A binder for this site on the RCK C-terminal domain-containing protein from Streptomyces had to cover a chemically mixed surface, where nonpolar helical side chains lay among acidic, basic and neutral polar groups.

Target sequence: MRLEVQVASGAGNLRSLQGWLRSDPQVRRSATVEVRGSSPRPGEMGTALDVLQLVTGNGWSAASFVLALVAWRQTRPQRPRVEIRRGDTVIILTDCLPEEIERATRALDADEGGEEEQAQ

Starting binder sequence: NDEDEESKEEIIRRMEKLFREFEKKWRKLPLDDEDRERFEIIFEIFQVIFEIMLRRNPKEAEEMFEFFVGIFYRAEERFARRARREKERRRKQ

Structure prediction before any mutation:
């Protein structure tokens, strides 16, 4: 599983998130947490956004990392906006409302659908 | 299926008991009003996700619960550390 996370309000928050995740013994044993520059999007020419990449093999659900991000976000004075990307799925945590988190959890876990129907 | 492993119902009952025990424990923490509000948000979100996962995959929900408890108390540690620094700065003025 590979997640990409962007955090508003600068590099200090992203380094704090990296430290938060890396300090968890279970994360250290089973996941890689790195900060990288991302490719600029169309319309964001010349802008490189720092992105936290989380790569894990198995035994980790996207829901567990959503919980870790929510908890970390509550430790920040300003509670920054968080964007989570898994493949083509993008989820934004703004107010952390229960229905927002339920939708995010369902969307991220839906990427584990393993069946493809082949068109004839 | 039930004979080869702890049944889903047994896992669910055990996890619900652990969840309630955790709720009682964290609500006793000596948190100020601001920190308590922030922890209430963390706990409320966990409850939503946990209830979904517990019905879908009780074993995964058990692993998530253990992970979350660790994260929850690490959040408390950061709040406590920040509160001590704030008080020290005010006294030095």
């Amino acid at each position: 599983m590979r997640l990409e996370v962007q955090v508003a309000s600068g590099a200090g928050n992203l380094r704090s998130l990296q430290g938060w995740l890396r300090s968890d013994p279970q994360v250290r044993r089973s996941a890689t947490v790195e900060v990288r520059g991302s490719s600029p999007r169309p319309g964001e020419m010349g802008t490189a956004l720092d992105v936290l990449q989380l790569v894990t093999g198995n035994g980790w659900s996207a829901a567990s990392f959503v919980l870790a991000l929510v908890a970390w976000r509550q430790t920040r004075p300003q509670r920054p906006r968080v964007e989570i990307r898994r493949g083509d799925t993008v989820i934004i945590l703004t107010d952390c409302l229960p229905e927002e988190i339920e939708r995010a959890t369902r969307a991220l876990d839906a990427d584990e659908g393993g069946e493809e129907e082949q068109a004839q | 299926n039930d004979e080869d492993e702890e049944s889903k119902e047994e896992i669910i009952r055990r996890m619900e008991k652990l969840f309630r025990e955790f709720e009682k424990k964290w609500r006793k923490l000596p948190l100020d009003d601001e920190d308590r509000e922030r922890f209430e948000i963390i706990f409320e979100i966990f409850q939503v996700i946990f209830e979904i996962m517990l019905r879908r995959n009780p074993k995964e929900a058990e692993e998530m619960f253990e992970f979350f408890v660790g994260i929850f108390y690490r959040a408390e540690e950061r709040f406590a550390r920040r509160a001590r620094r704030e008080k020290e700065r005010r006294r030095k003025q």

The 93-residue minibinder met the target with its second and third helices. All structures and outcomes here were computed, not measured in an assay. Each step was compared with the reference, the best design up to that point.

Step 1 swapped A to I at position 75, in the binder's third helix, where alanine grazed target W20 and T75. The predicted effect was negative, and the swap was dropped. The complex could not be modelled reliably, but a bulky, branched side chain may have crowded this spot.

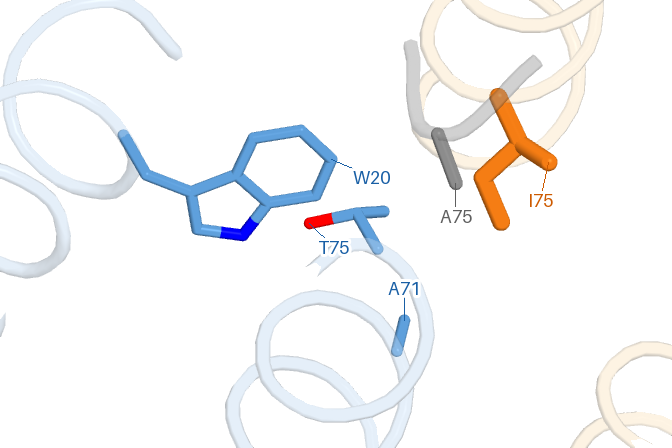
A to I at binder position 75 beside target W20, A71 and T75, with the old side chain gray, the new one orange and the target blue. Here and below, any dashes link polar atoms that lie close in one sampled model; the discussion ignores those that don't recur across predictions.

Step 2 combined E to V at position 60 with F to W at position 79, both in the third helix. The glutamate had brushed target S61, and the phenylalanine had rested against target Q74 and T75. Predicted affinity decreased, and neither swap was kept. Without a dependable structure or separate tests, the loss could not be assigned to either the removed charge or the larger ring.

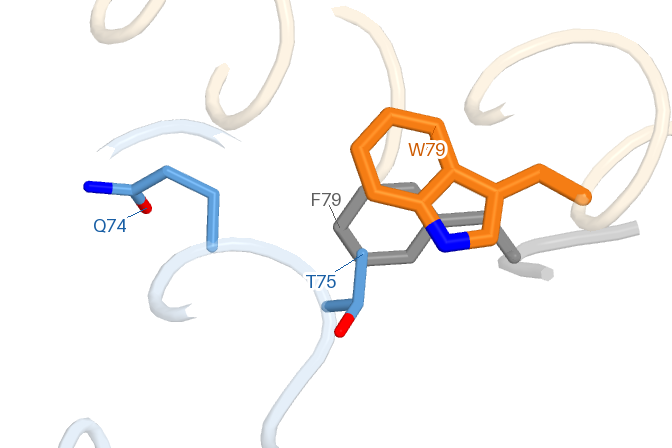
F to W at binder position 79, with target Q74 and T75.

Step 3 swapped A to S at position 75, again replacing the methyl group near target W20 and T75. The variant was predicted to bind more weakly and was discarded. Its placement was uncertain. Because serine is small, bulk alone seemed an incomplete explanation; both serine and isoleucine also favor helices less than alanine does.

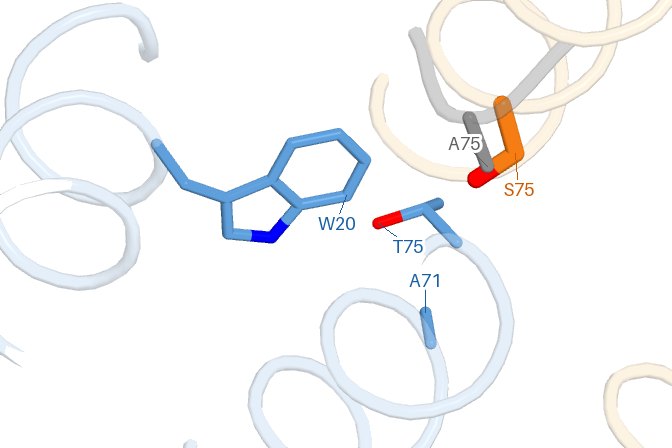
A to S at binder position 75, with target W20, A71 and T75.

Step 4 swapped V to I at position 48, a second-helix residue lying against target P98 and E102. This was predicted to be tolerated, without gain, so the reference stood. Isoleucine retained P98 but lost E102, and binder E44 lost its contact with P98. The extra carbon apparently added no useful packing.

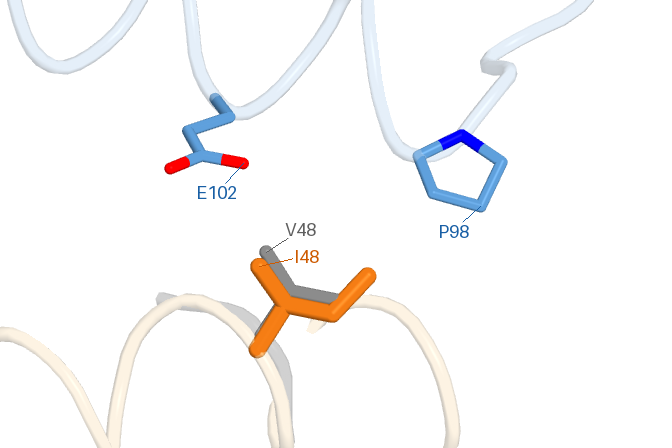
V to I at binder position 48, with target P98 and E102.

Step 5 swapped I to S at position 42, where the second helix pressed on target A71 and Q74. The swap was predicted to be severely damaging and was rejected. No reliable arrangement emerged. A short, polar serine probably could not replace the nonpolar surface that isoleucine had buried.

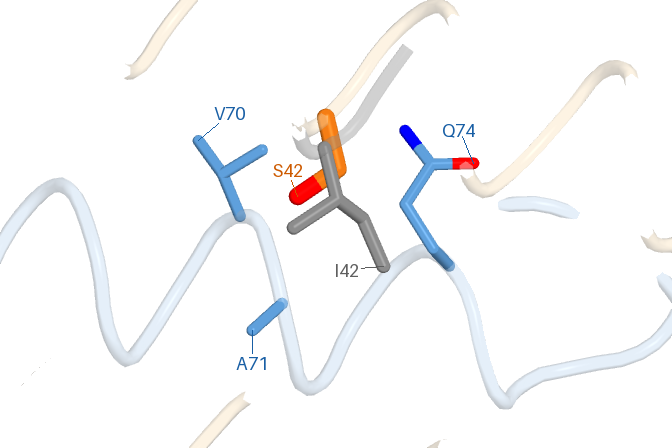
I to S at binder position 42, with target V70, A71 and Q74.

Step 6 swapped E to R at position 44, a second-helix residue that had leaned on target P98. Predicted affinity increased, and the variant became the reference. Arginine made no lasting contact with the target, so contacts did not explain the gain. A more suitable local charge was one possibility.

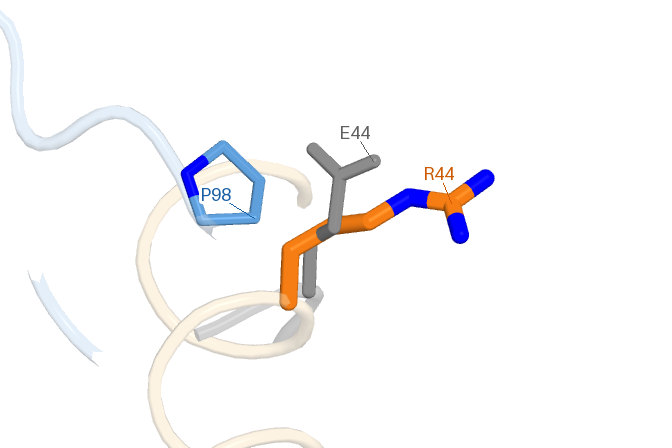
E to R at binder position 44, with target P98.

Step 7 swapped R to K at position 82, where the third-helix arginine hydrogen-bonded to the backbone of target T75. The change was computed to be unfavorable and was not kept. Lysine preserved the charge but had no stable partner on the target, suggesting that arginine's reach and hydrogen-bonding geometry mattered.

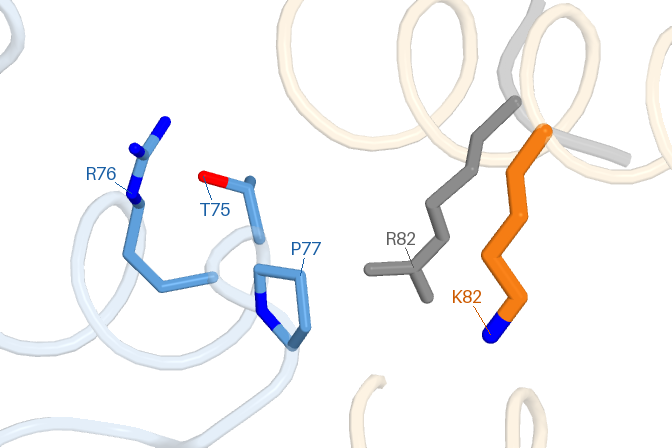
R to K at binder position 82, with target T75, R76 and P77.

Step 8 swapped I to E at position 41, which sat against target Q74 in the binder's second helix. Predicted affinity was essentially unchanged, and the reference stayed. Glutamate still lay against Q74, while binder I71 gained contact with target W20. The glutamine neighbor evidently accepted either a nonpolar or a charged side chain here.

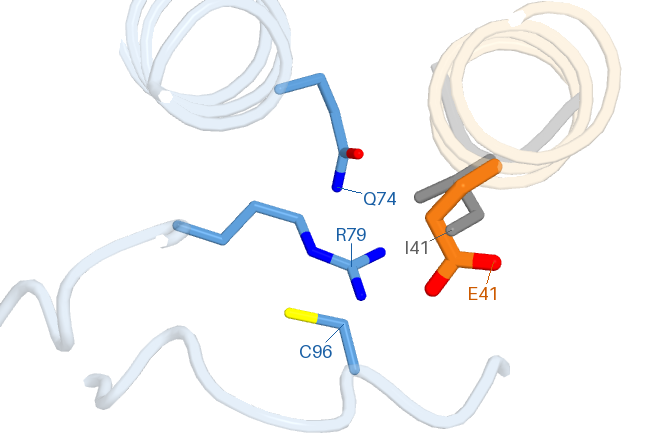
I to E at binder position 41, with target Q74, R79 and C96.

Step 9 repeated A to S at position 75, now on the reference carrying R44, where alanine still lightly touched target W20 and T75. The predicted effect was strongly negative, and alanine was retained. Again the binder could not be placed with confidence. An unsatisfied hydroxyl or a less stable helix could have been responsible.

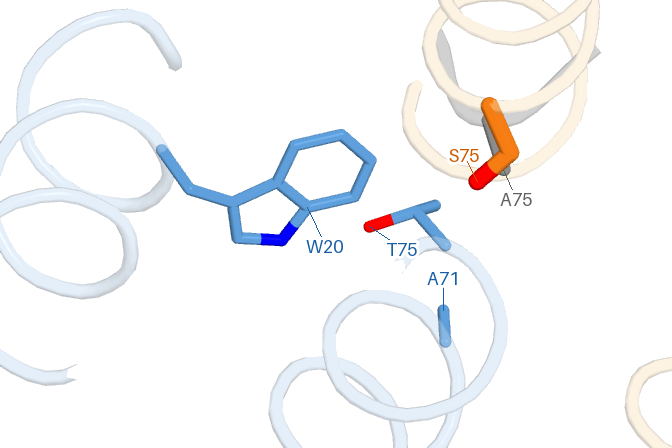
A to S at binder position 75, with target W20, A71 and T75.

Step 10 paired F to L at position 67 with R to K at position 82. The third-helix phenylalanine had nestled among target D24, V27, W60, S64 and A68, and the arginine had bonded to the target T75 backbone. The pair was predicted to bind far more weakly and was discarded. No trustworthy structure resulted. The lysine swap alone had cost less, so losing the broad aromatic ring probably added to the harm, although leucine was never tested alone.

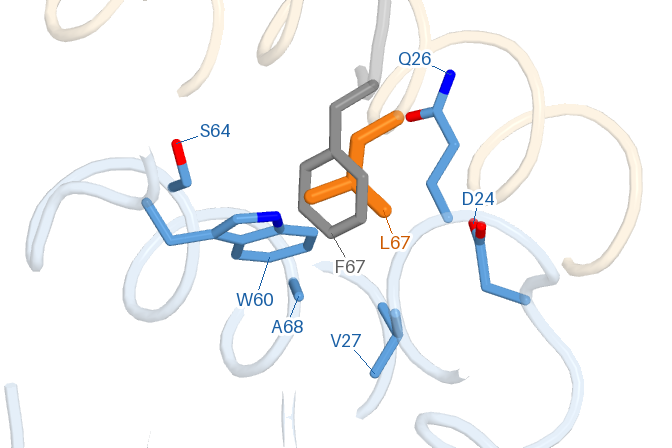
F to L at binder position 67, with target D24, Q26, V27, W60, S64 and A68.

Step 11 swapped A to T at position 75, the alanine bordering target W20 and T75. This was predicted to be damaging and was not adopted. Threonine made only glancing contact with those residues and target A71. Binder I71 gained packing on target W20, while binder R38 lost packing on target R79. All three replacements were larger and less helix-favoring than alanine, and either property could have explained the pattern.

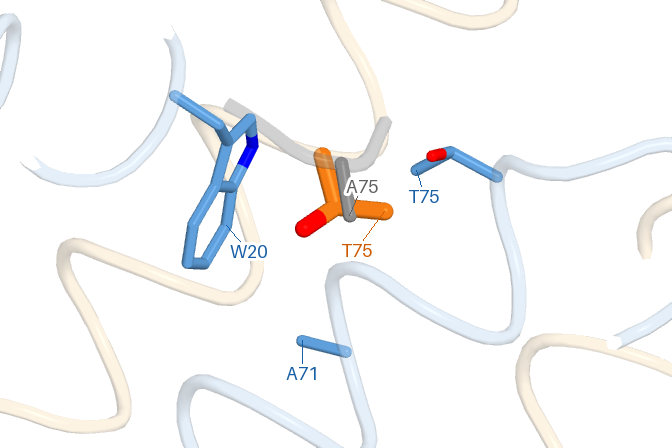
A to T at binder position 75, with target W20, A71 and T75.

Step 12 swapped R to E at position 55, a second-helix residue with no persistent target contact. The swap was predicted to be advantageous and entered the reference. Glutamate also lacked a steady partner. Elsewhere, binder I45 traded target C96 for L67, binder M64 left target A63, and binder R74 lost its hydrogen bond to the target W20 backbone. These shifts did not explain the gain, but reversing the charge may have eased repulsion from target R106.

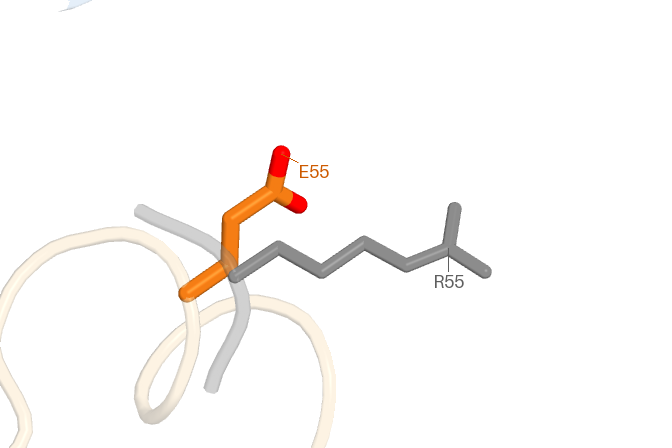
R to E at binder position 55, with no target residue close enough to be drawn.

Step 13 swapped I to A at position 45, where the second helix packed against target L67, V70, P98 and I101. The variant was predicted to bind more tightly and replaced the reference. Alanine kept only the I101 contact, and binder V48 now reached that residue too. The smaller side chain may have let the helix settle more comfortably against the target.

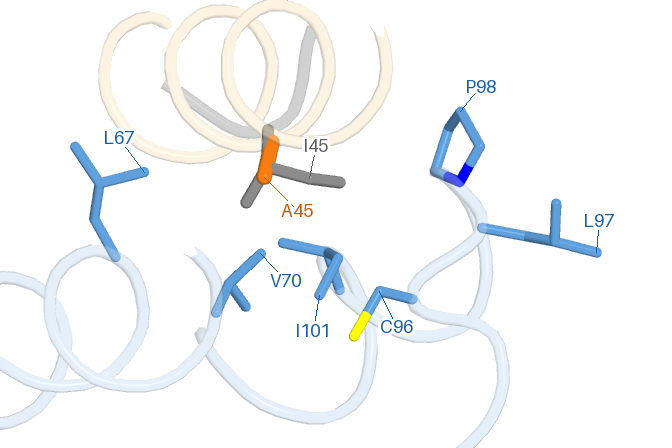
I to A at binder position 45, with target L67, V70, C96, L97, P98 and I101.

Step 14 combined E to K at position 60 with G to R at position 70, both in the third helix. The glutamate had skimmed target G59 and S61, and the glycine had no regular contact. The pair was computed to be favorable, and both swaps were carried forward. Lysine lightly touched target G59, W60 and S61, while arginine formed a salt bridge with target D24 and a hydrogen bond with target Q26. Binder R56 lost a salt bridge to target D109. The new polar pairing and the removal of a helical glycine were plausible contributors, but neither swap was tested alone.

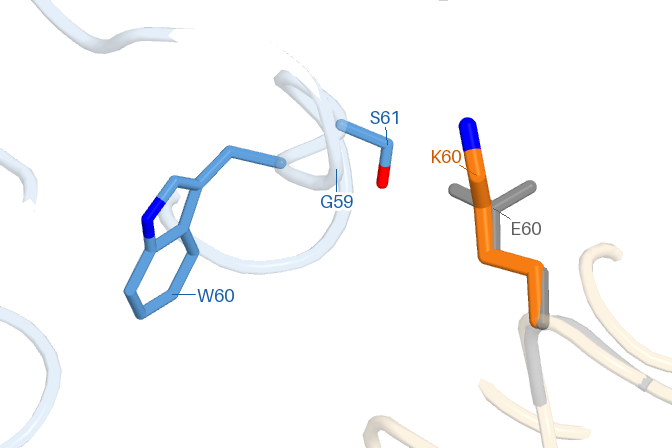
E to K at binder position 60, with target G59, W60 and S61.

Step 15 swapped I to T at position 71, a third-helix residue resting on target A68. The predicted effect was neutral, and isoleucine stayed. Threonine maintained that contact, probably through its similar branched shape. Binder R56 regained its salt bridge with target D109, and binder R74 exchanged a hydrogen bond to the target W20 backbone for one to target S23.

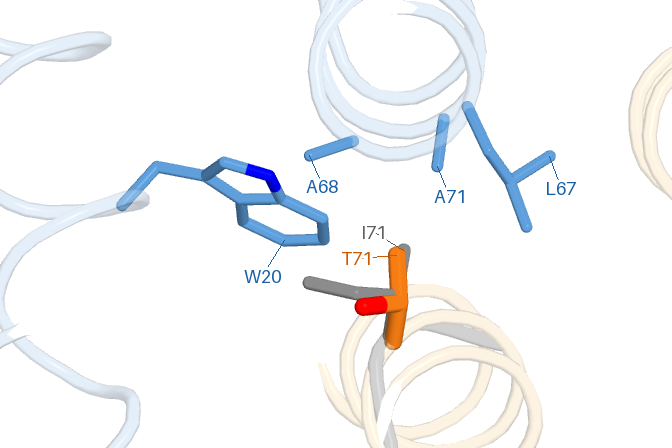
I to T at binder position 71, with target W20, L67, A68 and A71.

Step 16 swapped R to K at position 56, where the second-helix arginine hydrogen-bonded to the backbone of target D109. This was predicted to be tolerated but no better, leaving the reference in place. Lysine only grazed D109, and binder I41 gained contact with target C96. The hydrogen bond appeared dispensable, at least with the positive charge preserved.

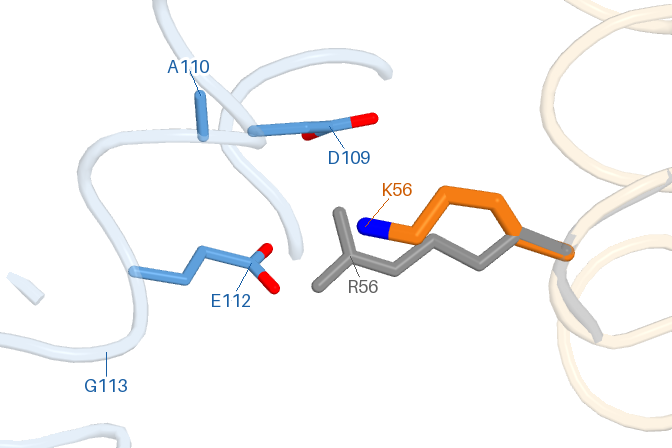
R to K at binder position 56, with target D109, A110, E112 and G113.

The best design overall came from step 14 and carried R44, A45, E55, K60 and R70. It was predicted to bind far more tightly than the starting binder, with a confidently modelled interface in which binder E55 now formed a salt bridge with target R106.

Final binder sequence: NDEDEESKEEIIRRMEKLFREFEKKWRKLPLDDEDRERFEIIFRAFQVIFEIMLERNPKKAEEMFEFFVRIFYRAEERFARRARREKERRRKQ

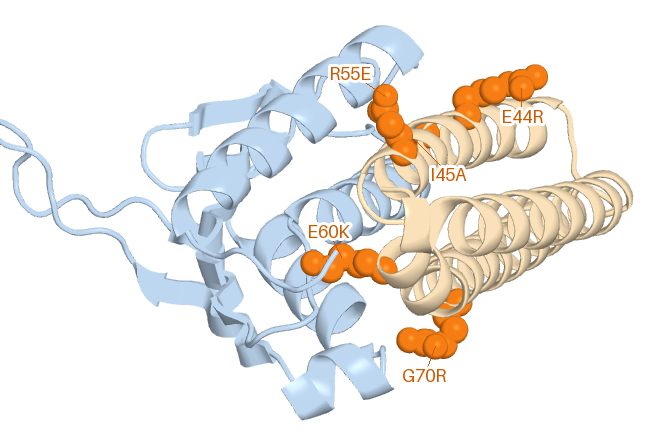
The final complex, with the target pale blue, the binder pale orange and side chains that differ from the start as orange spheres.

Overall, the predictions favored a closely fitted nonpolar center. On the binder's second helix, this meant a large hydrophobic residue at 42 against target A71 and Q74, and a small one at 45 against target I101. Binder F46, V48, I49 and I52, of which only V48 was varied, extended the packing across target L67, P98, I101 and T105. On the third helix, the predictions favored alanine at 75 and probably an aromatic ring at 67, against target V27 and W60.

Around that center, the favored design placed binder R70 and R74 against target D24, binder E55 against target R106, binder E37 against target R79, and binder R38 along the target backbone at Q74, R76 and P77. Arginine was preferred to glutamate at 44 and to lysine at 82, although neither position had a steady contact in the final model. Binder positions 41, 48, 56 and 71 each accepted the alternative tried. The predictions argued against serine at 42, against isoleucine, serine or threonine at 75, and against combining valine at 60 with tryptophan at 79 or leucine at 67 with lysine at 82.